The target is an RNase H type-1 domain-containing protein from unclassified Candidatus Omnitrophota.

Target sequence: MIKVFIDGASGGNPGKAGIGYLIYKGEDLIKKRSFYLGITTNNFAEYMALIFSLIEVLNLKEETCCVYSDSELLCEQINGNYKVRNKNLYPLYILSKHLISFFKQFKINYISRDKNKEADRLAKGIIKDRG

Starting antibody Fv, numbered sequentially along each chain: VH: QVQLVQSGAEVKKPGSSVKVSCKASGYDIALLSISWVRQAPGQGLEYLGIIEFVFGEANYNEKFKGRVTITADKSTSTAYMELSSLRSEDTAVYYCARIVYLIAGPEESDAVWGQGTMVTVSS VL: DVVMTQSPLSLPVTLGQPASISCRSSQSVVNVIGISQLYWFQQRPGQSPRRLIYEASNRDSGVPDRFSGSGSGTDFTLKISRVEAEDVGVYYCMQALNNRYTFGQGTKLEIK

Predicted structure:
């Protein structure tokens, strides 16, 4: 089973934005990644963190994936509990659902920020490096 | 407070099976995994396997594959370990534990062991 | 499988003196991102094991600073700078590479 901790960060809304994620296979941490996104919003960055990490997990040819995020909006929208009304987020939502459909088993879980510190550090770190 | 509480001691005959329970409290079920380890009297520790609650996915020590079955019940936050075709050398204390688990940071550890369950296999 | 070998297996120590336990793995326990998947546990008489050291050198919360872990690759050491009465018990190293856990034989620490 693959576990992924994701975070998107923006220095304003919009502002300089980045993503970070960590990929575990079972209990073993196997990847850390961060990417600069340019100028965008917090919620856009959160969706991009999901999308980038799902692509990487699919490239590992793993069929079971559990994602952990401290974004309640992202988790609730992907789980179908919140409607996606923002026109800039809707294509990302559709792409996310499409990527998710390739997994045999998938779940996205909300976690508290104190359980997501390393993903947050990666996302914010890449913003500072481009600053 | 994180805690693992196990079922009571058992006495079994050779060829039978035993099922030990491990109830977890104080954990987020989405992050919960439980390992099983045994210790024969006067001997060291031996790993049996692990269960991840999210999908009910278990992984086993190859030595025990085919004899051990590890399952989880999310609704009660309880893991189960069943060992079949018991032999006298299976007499041991069986522990459930969170051994290696580190979420998003090495300083916050919820590593904890259950109290152990003595399983005695005798004719 | 990775074989973990501890030495000594029996360690009598005078109260207040240092103790050192060696653990050697049959192959590297460093994962793909450079983390040593090595752990130390203490089992006091009549008690469940408790984790002392994670990832070769990091103390768990609540573990006294007289305990330290070191090493990398295949050779690891647990040190107790000043042994106290409550340190009596059996100490185990464990490797966790690729989610396959194997323990050393254990080292029984006793007060002389």
């Amino acid at each position: 089973m693959i576990k992924v901790f994701i975070d998107g960060a923006s220095g304003g809304n919009p502002g300089k934005a980045g993503i970070g994620y960590l990929i575990y296979k079972g209990e073993d941490l196997i990847k850390k990644r961060s990417f600069y996104l340019g100028i965008t919003t917090n919620n856009f960055a959160e969706y991009m963190a999901l999308i980038f990490s799902l692509i990487e997990v699919l490239n590992l040819k793993e069929e079971t994936c559990c994602v952990y995020s401290d974004s309640e909006l992202l988790c609730e929208q992907i789980n179908g509990n919140y409607k996606v009304r923002n026109k800039n987020l809707y294509p990302l939502y559709i792409l996310s659902k499409h990527l998710i459909s390739f997994f045999k088993q998938f779940k996205i879980n909300y976690i508290s920020r104190d359980k997501n510190k390393e993903a947050d550090r990666l996302a914010k770190g890449i913003i500072k490096d481009r600053g | 407070q994180v805690q693992l509480v196990q079922s009571g001691a058992e006495v079994k005959k050779p060829g039978s099976s035993v099922k030990v329970s491990c109830k977890a409290s104080g954990y987020d079920i989405a992050l919960l995994s439980i390992s099983w380890v045994r210790q024969a009297p006067g001997q060291g520790l031996e790993y049996l396997g692990i269960i991840e609650f999210v999908f009910g996915e278990a992984n086993y020590n190859e030595k025990f594959k085919g004899r051990v079955t590890i399952t989880a019940d999310k609704s009660t936050s309880t893991a189960y370990m069943e060992l079949s075709s018991l032999r006298s050398e299976d007499t041991a204390v069986y522990y459930c534990a969170r051994i290696v688990y580190l979420i998003a940071g090495p300083e916050e550890s919820d590593a904890v062991w259950g109290q152990g369950t003595m399983v005695t296999v005798s004719s | 499988d990775v074989v973990m070998t501890q030495s000594p297996l029996s360690l009598p120590v005078t109260l207040g003196q240092p103790a050192s336990i060696s653990c050697r793995s049959s192959q590297s326990v460093v994962n793909v991102i450079g983390i040593s998947q090595l752990y130390w546990f203490q089992q006091r008489p009549g008690q469940s094991p408790r984790r002392l050291i994670y990832e070769a050198s990091n103390r768990d919360s609540g573990v006294p600073d007289r305990f330290s872990g070191s090493g990398s690759g295949t050779d690891f050491t647990l040190k107790i700078s000043r042994v106290e009465a409550e340190d009596v018990g059996v100490y185990y190293c464990m490797q966790a590479l690729n989610n396959r856990y194997t323990f050393g034989q254990g080292t029984k620490l006793e007060i002389k």

All structures and binding outcomes here are computed predictions, not laboratory measurements.

## Mutant 1: light-chain I33E

Light-chain I33, in CDR-L1, rests against target L29 and I30. What happens when glutamate takes its place?

Result: Predicted affinity is far lower, and the starting design stays. The mutant cannot be placed reliably on the target, so its contacts are unknown. Putting a charge beside two hydrophobic residues may be more than this particular version of the interface can absorb.

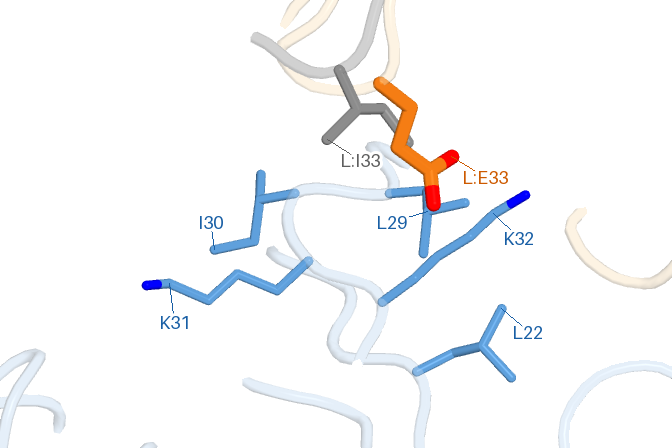
Light-chain I33E, overlaid on the starting pose near target L29, I30 and K31, with the old side chain gray, the new one orange and target residues blue. Throughout, dashed lines are the polar contacts of just the one model drawn; only those that persist from model to model count as bonds in the text.

## Mutant 2: heavy-chain F55W

Heavy-chain F55, in CDR-H2, sits among target M1, T64, C65, Q105, F106 and K107. How does tryptophan compare?

Result: The substitution is expected to hurt badly and is dropped. No dependable binding arrangement emerges. The larger double ring plausibly does not fit the space that holds phenylalanine.

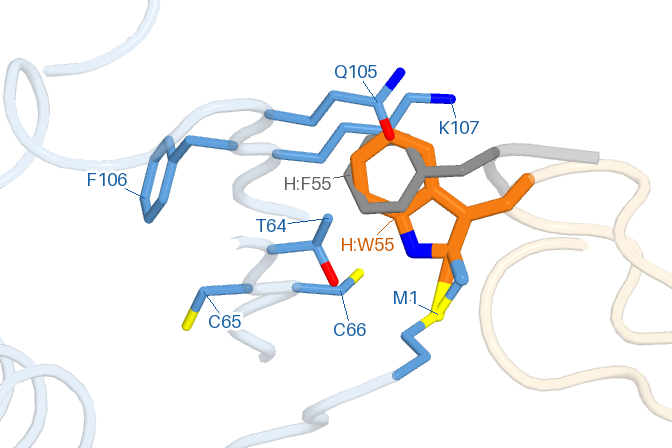
Heavy-chain F55W with target M1, T64, C65, Q105, F106 and K107.

## Mutant 3: heavy-chain L31R

In CDR-H1, heavy-chain L31 touches target F5, Y68 and I111. What does arginine do here?

Result: The modelled interaction gets much weaker, so leucine stays. Arginine touches target Y68, I111 and K115 but not F5, while heavy-chain E108 gains a salt bridge to target K115. The likely cost is a positive charge placed on a hydrophobic patch and next to a lysine.

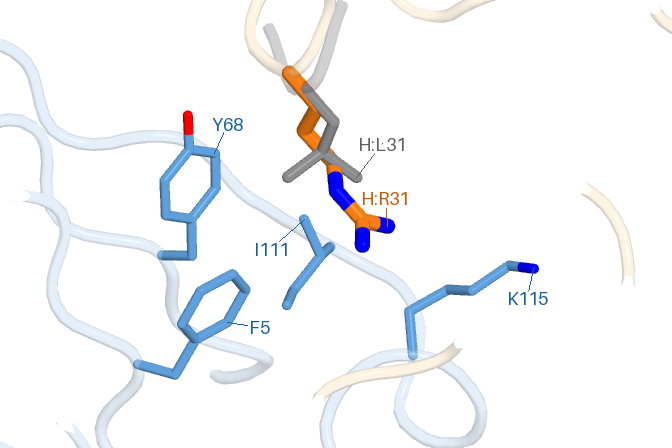
Heavy-chain L31R with target F5, Y68, I111 and K115.

## Mutant 4: light-chain Q37R

Light-chain Q37, in CDR-L1, only grazes target D28. How does arginine fare in its place?

Result: Predicted affinity is higher, and this becomes the best design so far. Arginine lies against target D28, forms a salt bridge with it and hydrogen-bonds to the backbone of target E27. Light-chain I35 also reaches target L29, and light-chain N99 bonds to the target D28 backbone. A long, positive side chain appears to suit this acidic pair.

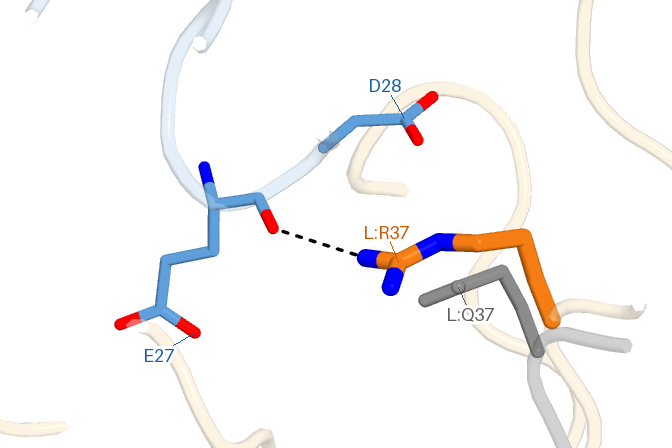
Light-chain Q37R with target E27 and D28.

## Mutant 5: light-chain R37H

Light-chain R37 now pairs with target D28 and the E27 backbone. What follows from a change to histidine?

Result: The predicted effect is negative, and arginine is retained. Histidine touches and hydrogen-bonds to target D28, but the salt bridge and backbone bond disappear. Being shorter and mostly uncharged, it probably cannot do both jobs.

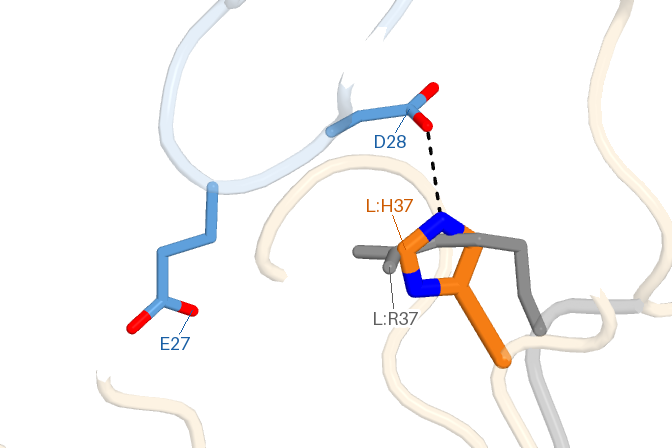
Light-chain R37H with target E27 and D28.

## Mutant 6: heavy-chain G105L

Heavy-chain G105, in CDR-H3, has only marginal contact with target E118. What is the effect of leucine?

Result: The modelled interaction gets stronger, and G105L is carried forward. Leucine settles against target F5, while heavy-chain I103 gains a backbone hydrogen bond to target Y24 and contacts with target L29 and E118. The added hydrophobic contact may help seat the whole loop.

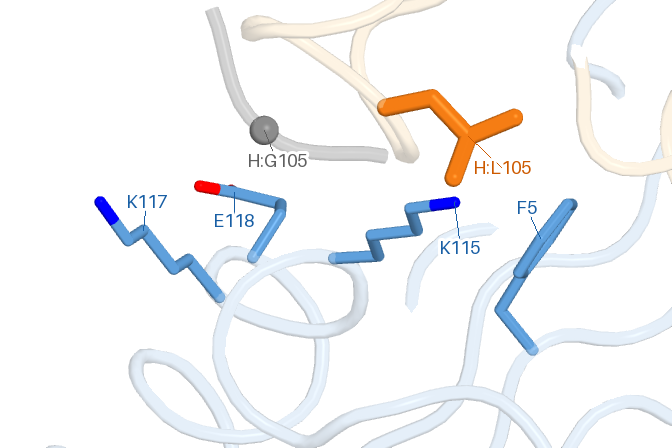
Heavy-chain G105L with target F5, K115, K117 and E118.

## Mutant 7: heavy-chain L102M

Heavy-chain L102, also in CDR-H3, lies against target Y24 and E27. How does methionine compare?

Result: Predicted affinity is about the same, so the best design so far stands. Methionine touches target F5 and Y24, and heavy-chain I103 loses target L29. These gains and losses may cancel.

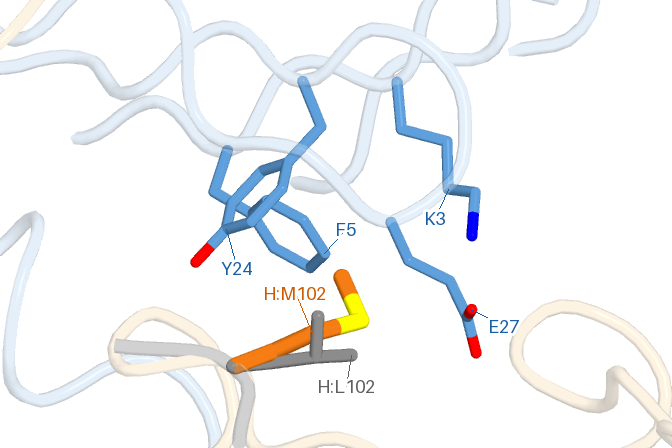
Heavy-chain L102M with target F5, Y24 and E27.

## Mutant 8: heavy-chain L102S/light-chain N31F

Heavy-chain L102 touches target Y24 and E27. Light-chain N31, in CDR-L1, rests on target D28 and hydrogen-bonds to it and to the target L29 backbone. What happens when they become serine and phenylalanine, respectively?

Result: This mutant is expected to be a far weaker binder, and neither substitution is kept. Its position on the target is uncertain. Serine offers less hydrophobic surface and phenylalanine cannot make asparagine's side-chain hydrogen bonds, so either or both could be responsible.

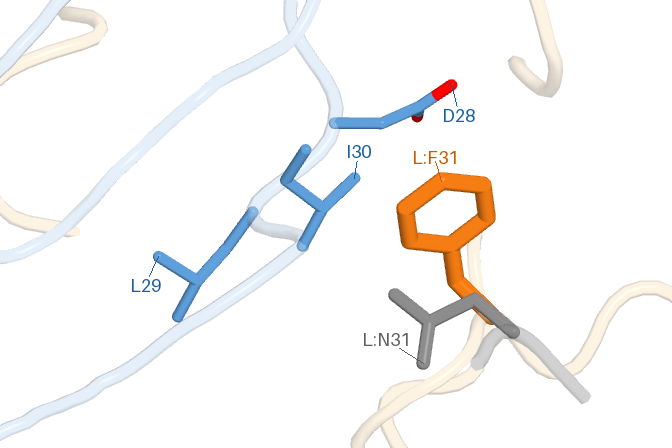
Light-chain N31F with target D28, L29 and I30.

## Mutant 9: heavy-chain L102M/D110R

Heavy-chain L102 contacts target Y24 and E27, whereas D110, in the same loop, has no lasting contact with the target. What do methionine at 102 and arginine at 110 do together?

Result: The predicted effect is positive, and both join the best design so far. Methionine touches target F5, Y24 and E27, while arginine makes no consistent contact. Heavy-chain I103 and A104 lose target L29 and L22, respectively, and heavy-chain E107 loses its salt bridge to target K117. Since L102M alone is neutral, D110R seems to matter, by itself or in combination, but the contacts do not explain how.

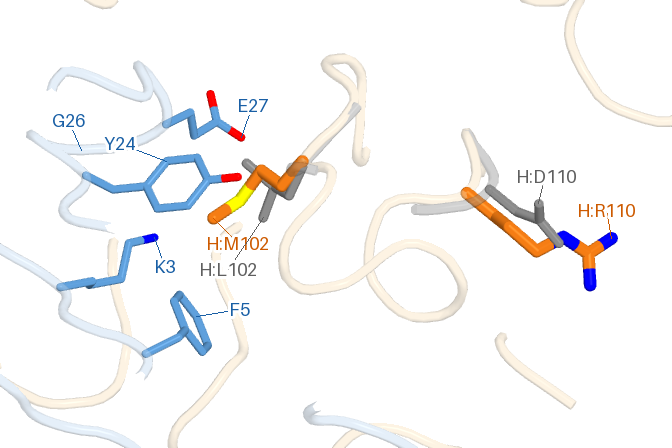
Heavy-chain L102M/D110R with target F5, Y24 and E27.

## Mutant 10: heavy-chain L31I

Heavy-chain L31 still meets target F5, Y68 and I111. How does its isomer, isoleucine, fare?

Result: The modelled interaction is essentially unchanged, and leucine stays. Isoleucine keeps only the contact with target Y68. Taken with L31R, this suggests that hydrophobic character matters more here than any exact set of contacts.

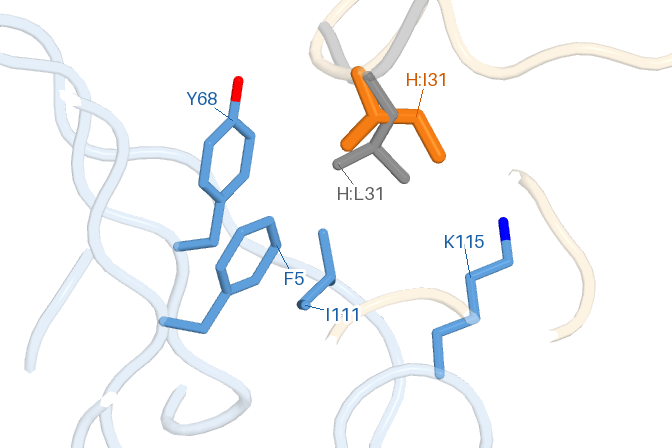
Heavy-chain L31I with target F5, Y68 and I111.

## Mutant 11: light-chain I33E

Light-chain I33 still rests on target L29 and I30. What does glutamate do in a design that now carries light-chain Q37R and heavy-chain L102M/G105L/D110R?

Result: The predicted effect is neutral this time, and the substitution is not adopted. Glutamate lies along target L29, I30 and K31 and forms a salt bridge with target R33. Firmer contacts elsewhere may now hold the binder in place, which would explain why the same substitution fares differently in the two backgrounds.

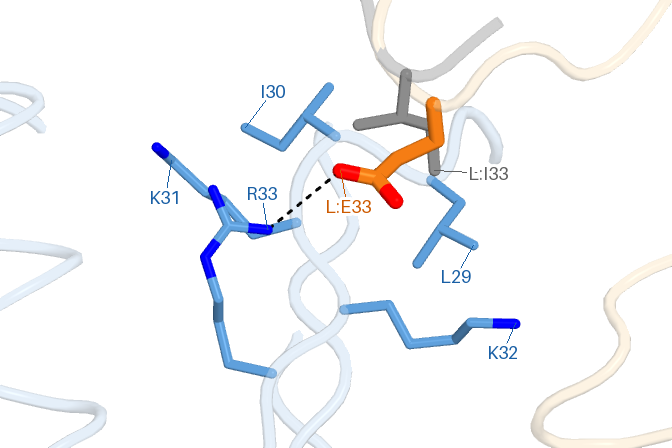
Light-chain I33E with target L29, I30, K31 and R33.

## Mutant 12: heavy-chain A30Y

Heavy-chain A30, in CDR-H1, touches target N109 and hydrogen-bonds through its backbone to target Y68. What does tyrosine change?

Result: Predicted affinity holds level, so alanine remains. Tyrosine keeps both interactions and, along with heavy-chain V54, gains contact with target K107. Heavy-chain framework residue K74 no longer sits near that like charge. The position may be tolerant because its hydrogen bond does not need a side chain.

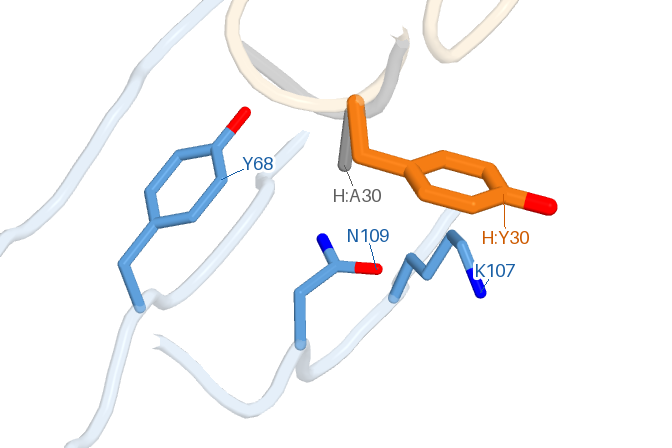
Heavy-chain A30Y with target Y68, K107 and N109.

## Mutant 13: heavy-chain E57K

Heavy-chain E57, in CDR-H2, just brushes target M1 and T64. What comes of reversing its charge with lysine?

Result: The mutant is expected to bind about equally well and is not carried forward. Lysine only skims target M1, so this position is probably too peripheral for its charge to matter much.

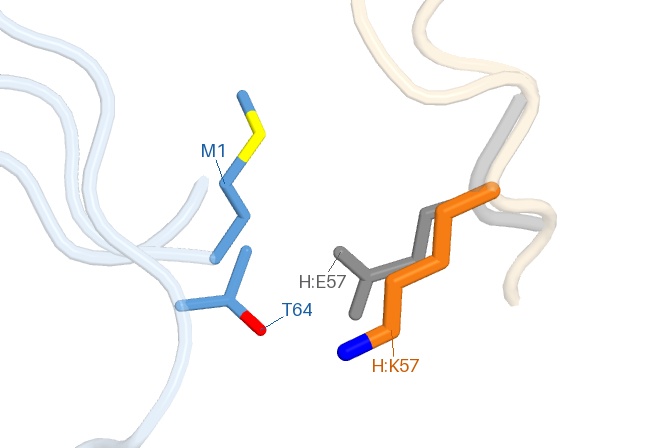
Heavy-chain E57K with target M1 and T64.

## Mutant 14: heavy-chain A104L

Heavy-chain A104, in CDR-H3, sits against target F5 and Y24, and its backbone hydrogen-bonds to that tyrosine. How does leucine compare?

Result: Predicted affinity is lower, and alanine stays. Leucine loses these interactions and only grazes target K115. Heavy-chain I103 loses target Y24 and E118, and heavy-chain L105 leaves target F5. A new salt bridge from heavy-chain D28 to target K115 and a hydrogen bond from heavy-chain S33 to target E27 do not make up the difference. The bulkier, branched side chain seems to displace the loop.

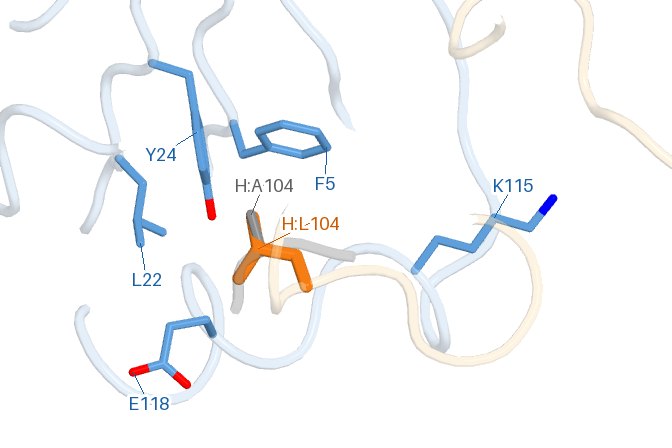
Heavy-chain A104L with target F5, Y24, K115 and E118.

## Mutant 15: heavy-chain A104M/light-chain N99S

Heavy-chain A104 engages target F5 and Y24. Light-chain N99, in CDR-L3, touches target G26 and hydrogen-bonds to the backbone of target K25, E27 and D28. What happens with methionine and serine, respectively?

Result: The pair is expected to hurt and is set aside. Methionine keeps alanine's interactions and adds target L22, N116 and E118, while heavy-chain I103 loses target E118. Serine lacks the hydrogen bonds and scarcely reaches target G26 and E27. This mutant alone cannot separate the effects of the two substitutions.

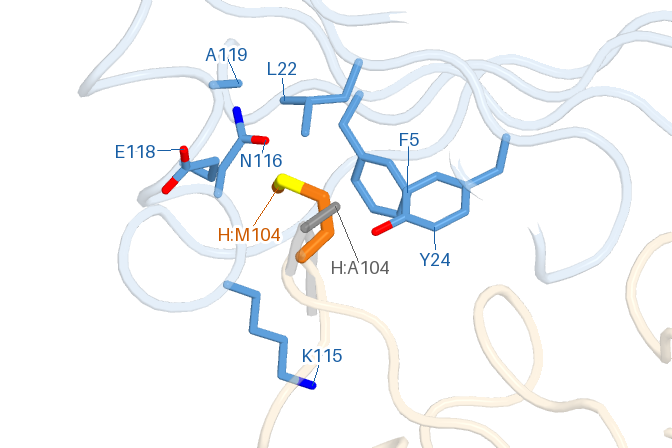
Heavy-chain A104M with target F5, L22, Y24, N116 and E118.

## Mutant 16: light-chain N99D

Light-chain N99 bonds to the backbone of target K25, E27 and D28 and touches target G26. What does the similarly shaped but negative aspartate do?

Result: The modelled interaction stays about as strong, and asparagine is retained. Aspartate keeps target G26 and the bond to the target E27 backbone, though it sits near that residue's negative charge. Heavy-chain S33 and E57 gain hydrogen bonds to target E27 and Q105, respectively, and light-chain N31 settles against target D28. These may compensate, or the lost bonds may simply contribute little.

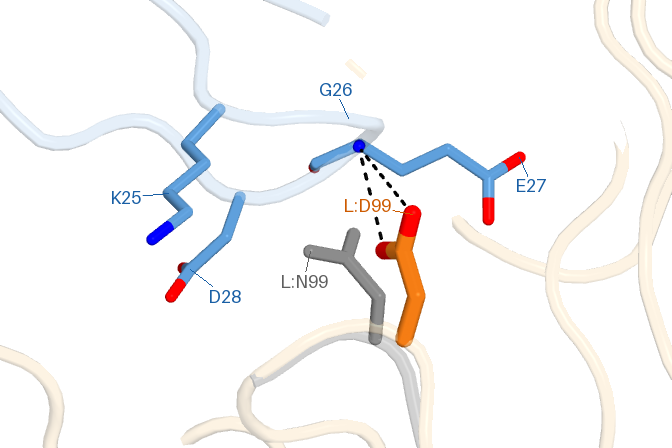
Light-chain N99D with target K25, G26, E27 and D28.

## Mutant 17: light-chain N99G

Light-chain N99 contacts the target stretch from K25 to D28. What happens when glycine removes its side chain?

Result: Predicted affinity is about the same, and the substitution is not kept. Glycine makes no persistent target contact, so asparagine's hydrogen bonds appear dispensable. This points to heavy-chain A104M as the likelier cause of the decline in mutant 15, although it is never tested alone.

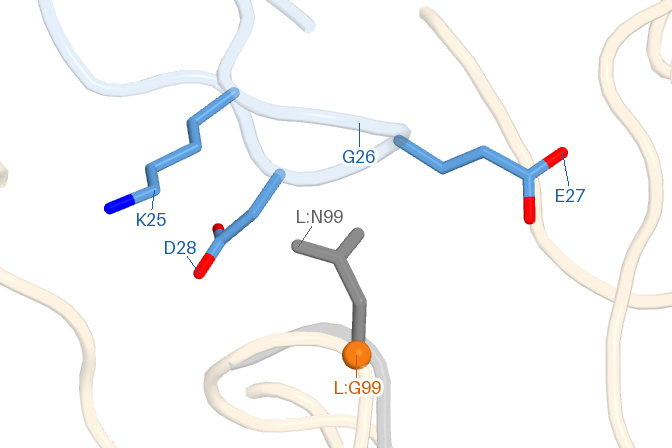
Light-chain N99G with target K25, G26, E27 and D28.

## The overall best design

Mutant 9 is the best overall. It carries light-chain Q37R and heavy-chain L102M/G105L/D110R, has a confidently predicted interface, and is expected to be a far stronger binder than the starting design.

Its sequence: VH: QVQLVQSGAEVKKPGSSVKVSCKASGYDIALLSISWVRQAPGQGLEYLGIIEFVFGEANYNEKFKGRVTITADKSTSTAYMELSSLRSEDTAVYYCARIVYMIALPEESRAVWGQGTMVTVSS VL: DVVMTQSPLSLPVTLGQPASISCRSSQSVVNVIGISRLYWFQQRPGQSPRRLIYEASNRDSGVPDRFSGSGSGTDFTLKISRVEAEDVGVYYCMQALNNRYTFGQGTKLEIK

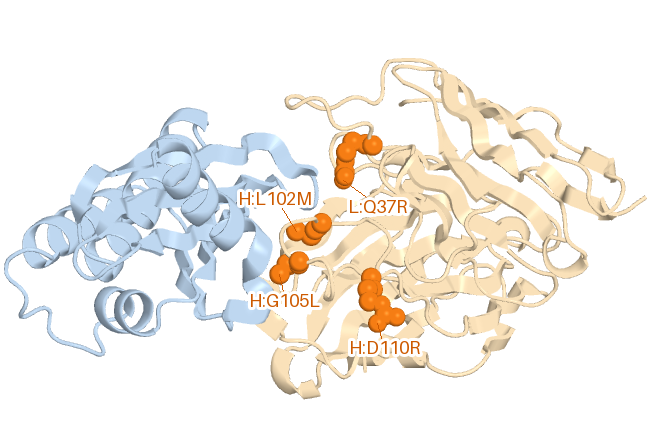
The whole final complex, with the target pale blue, the binder pale orange and side chains that differ from the start as orange spheres.

## What this target wants from a binder

The predictions favor a long, positive side chain at light-chain 37, facing target E27 and D28, and a hydrophobic CDR-H3 surface over target F5 and Y24. On the heavy chain, that means methionine or leucine at 102, a small alanine at 104 and leucine at 105. Heavy-chain R110 is favored alongside M102, for reasons the contacts leave open.

They also favor leucine or isoleucine at heavy-chain 31, beside target Y68, and phenylalanine at heavy-chain 55, among target M1, C65 and F106. Isoleucine is the safer choice at light-chain 33, where tolerance of glutamate depends on the rest of the design. Heavy-chain 30 and 57 and light-chain 99 show room for variation.

The predictions argue against arginine at heavy-chain 31, extra bulk at heavy-chain 55 or 104, histidine in place of light-chain R37, and the pair heavy-chain L102S/light-chain N31F. Added contacts alone do not guarantee higher predicted affinity: a side chain must also suit the local charge and leave its neighbors well placed.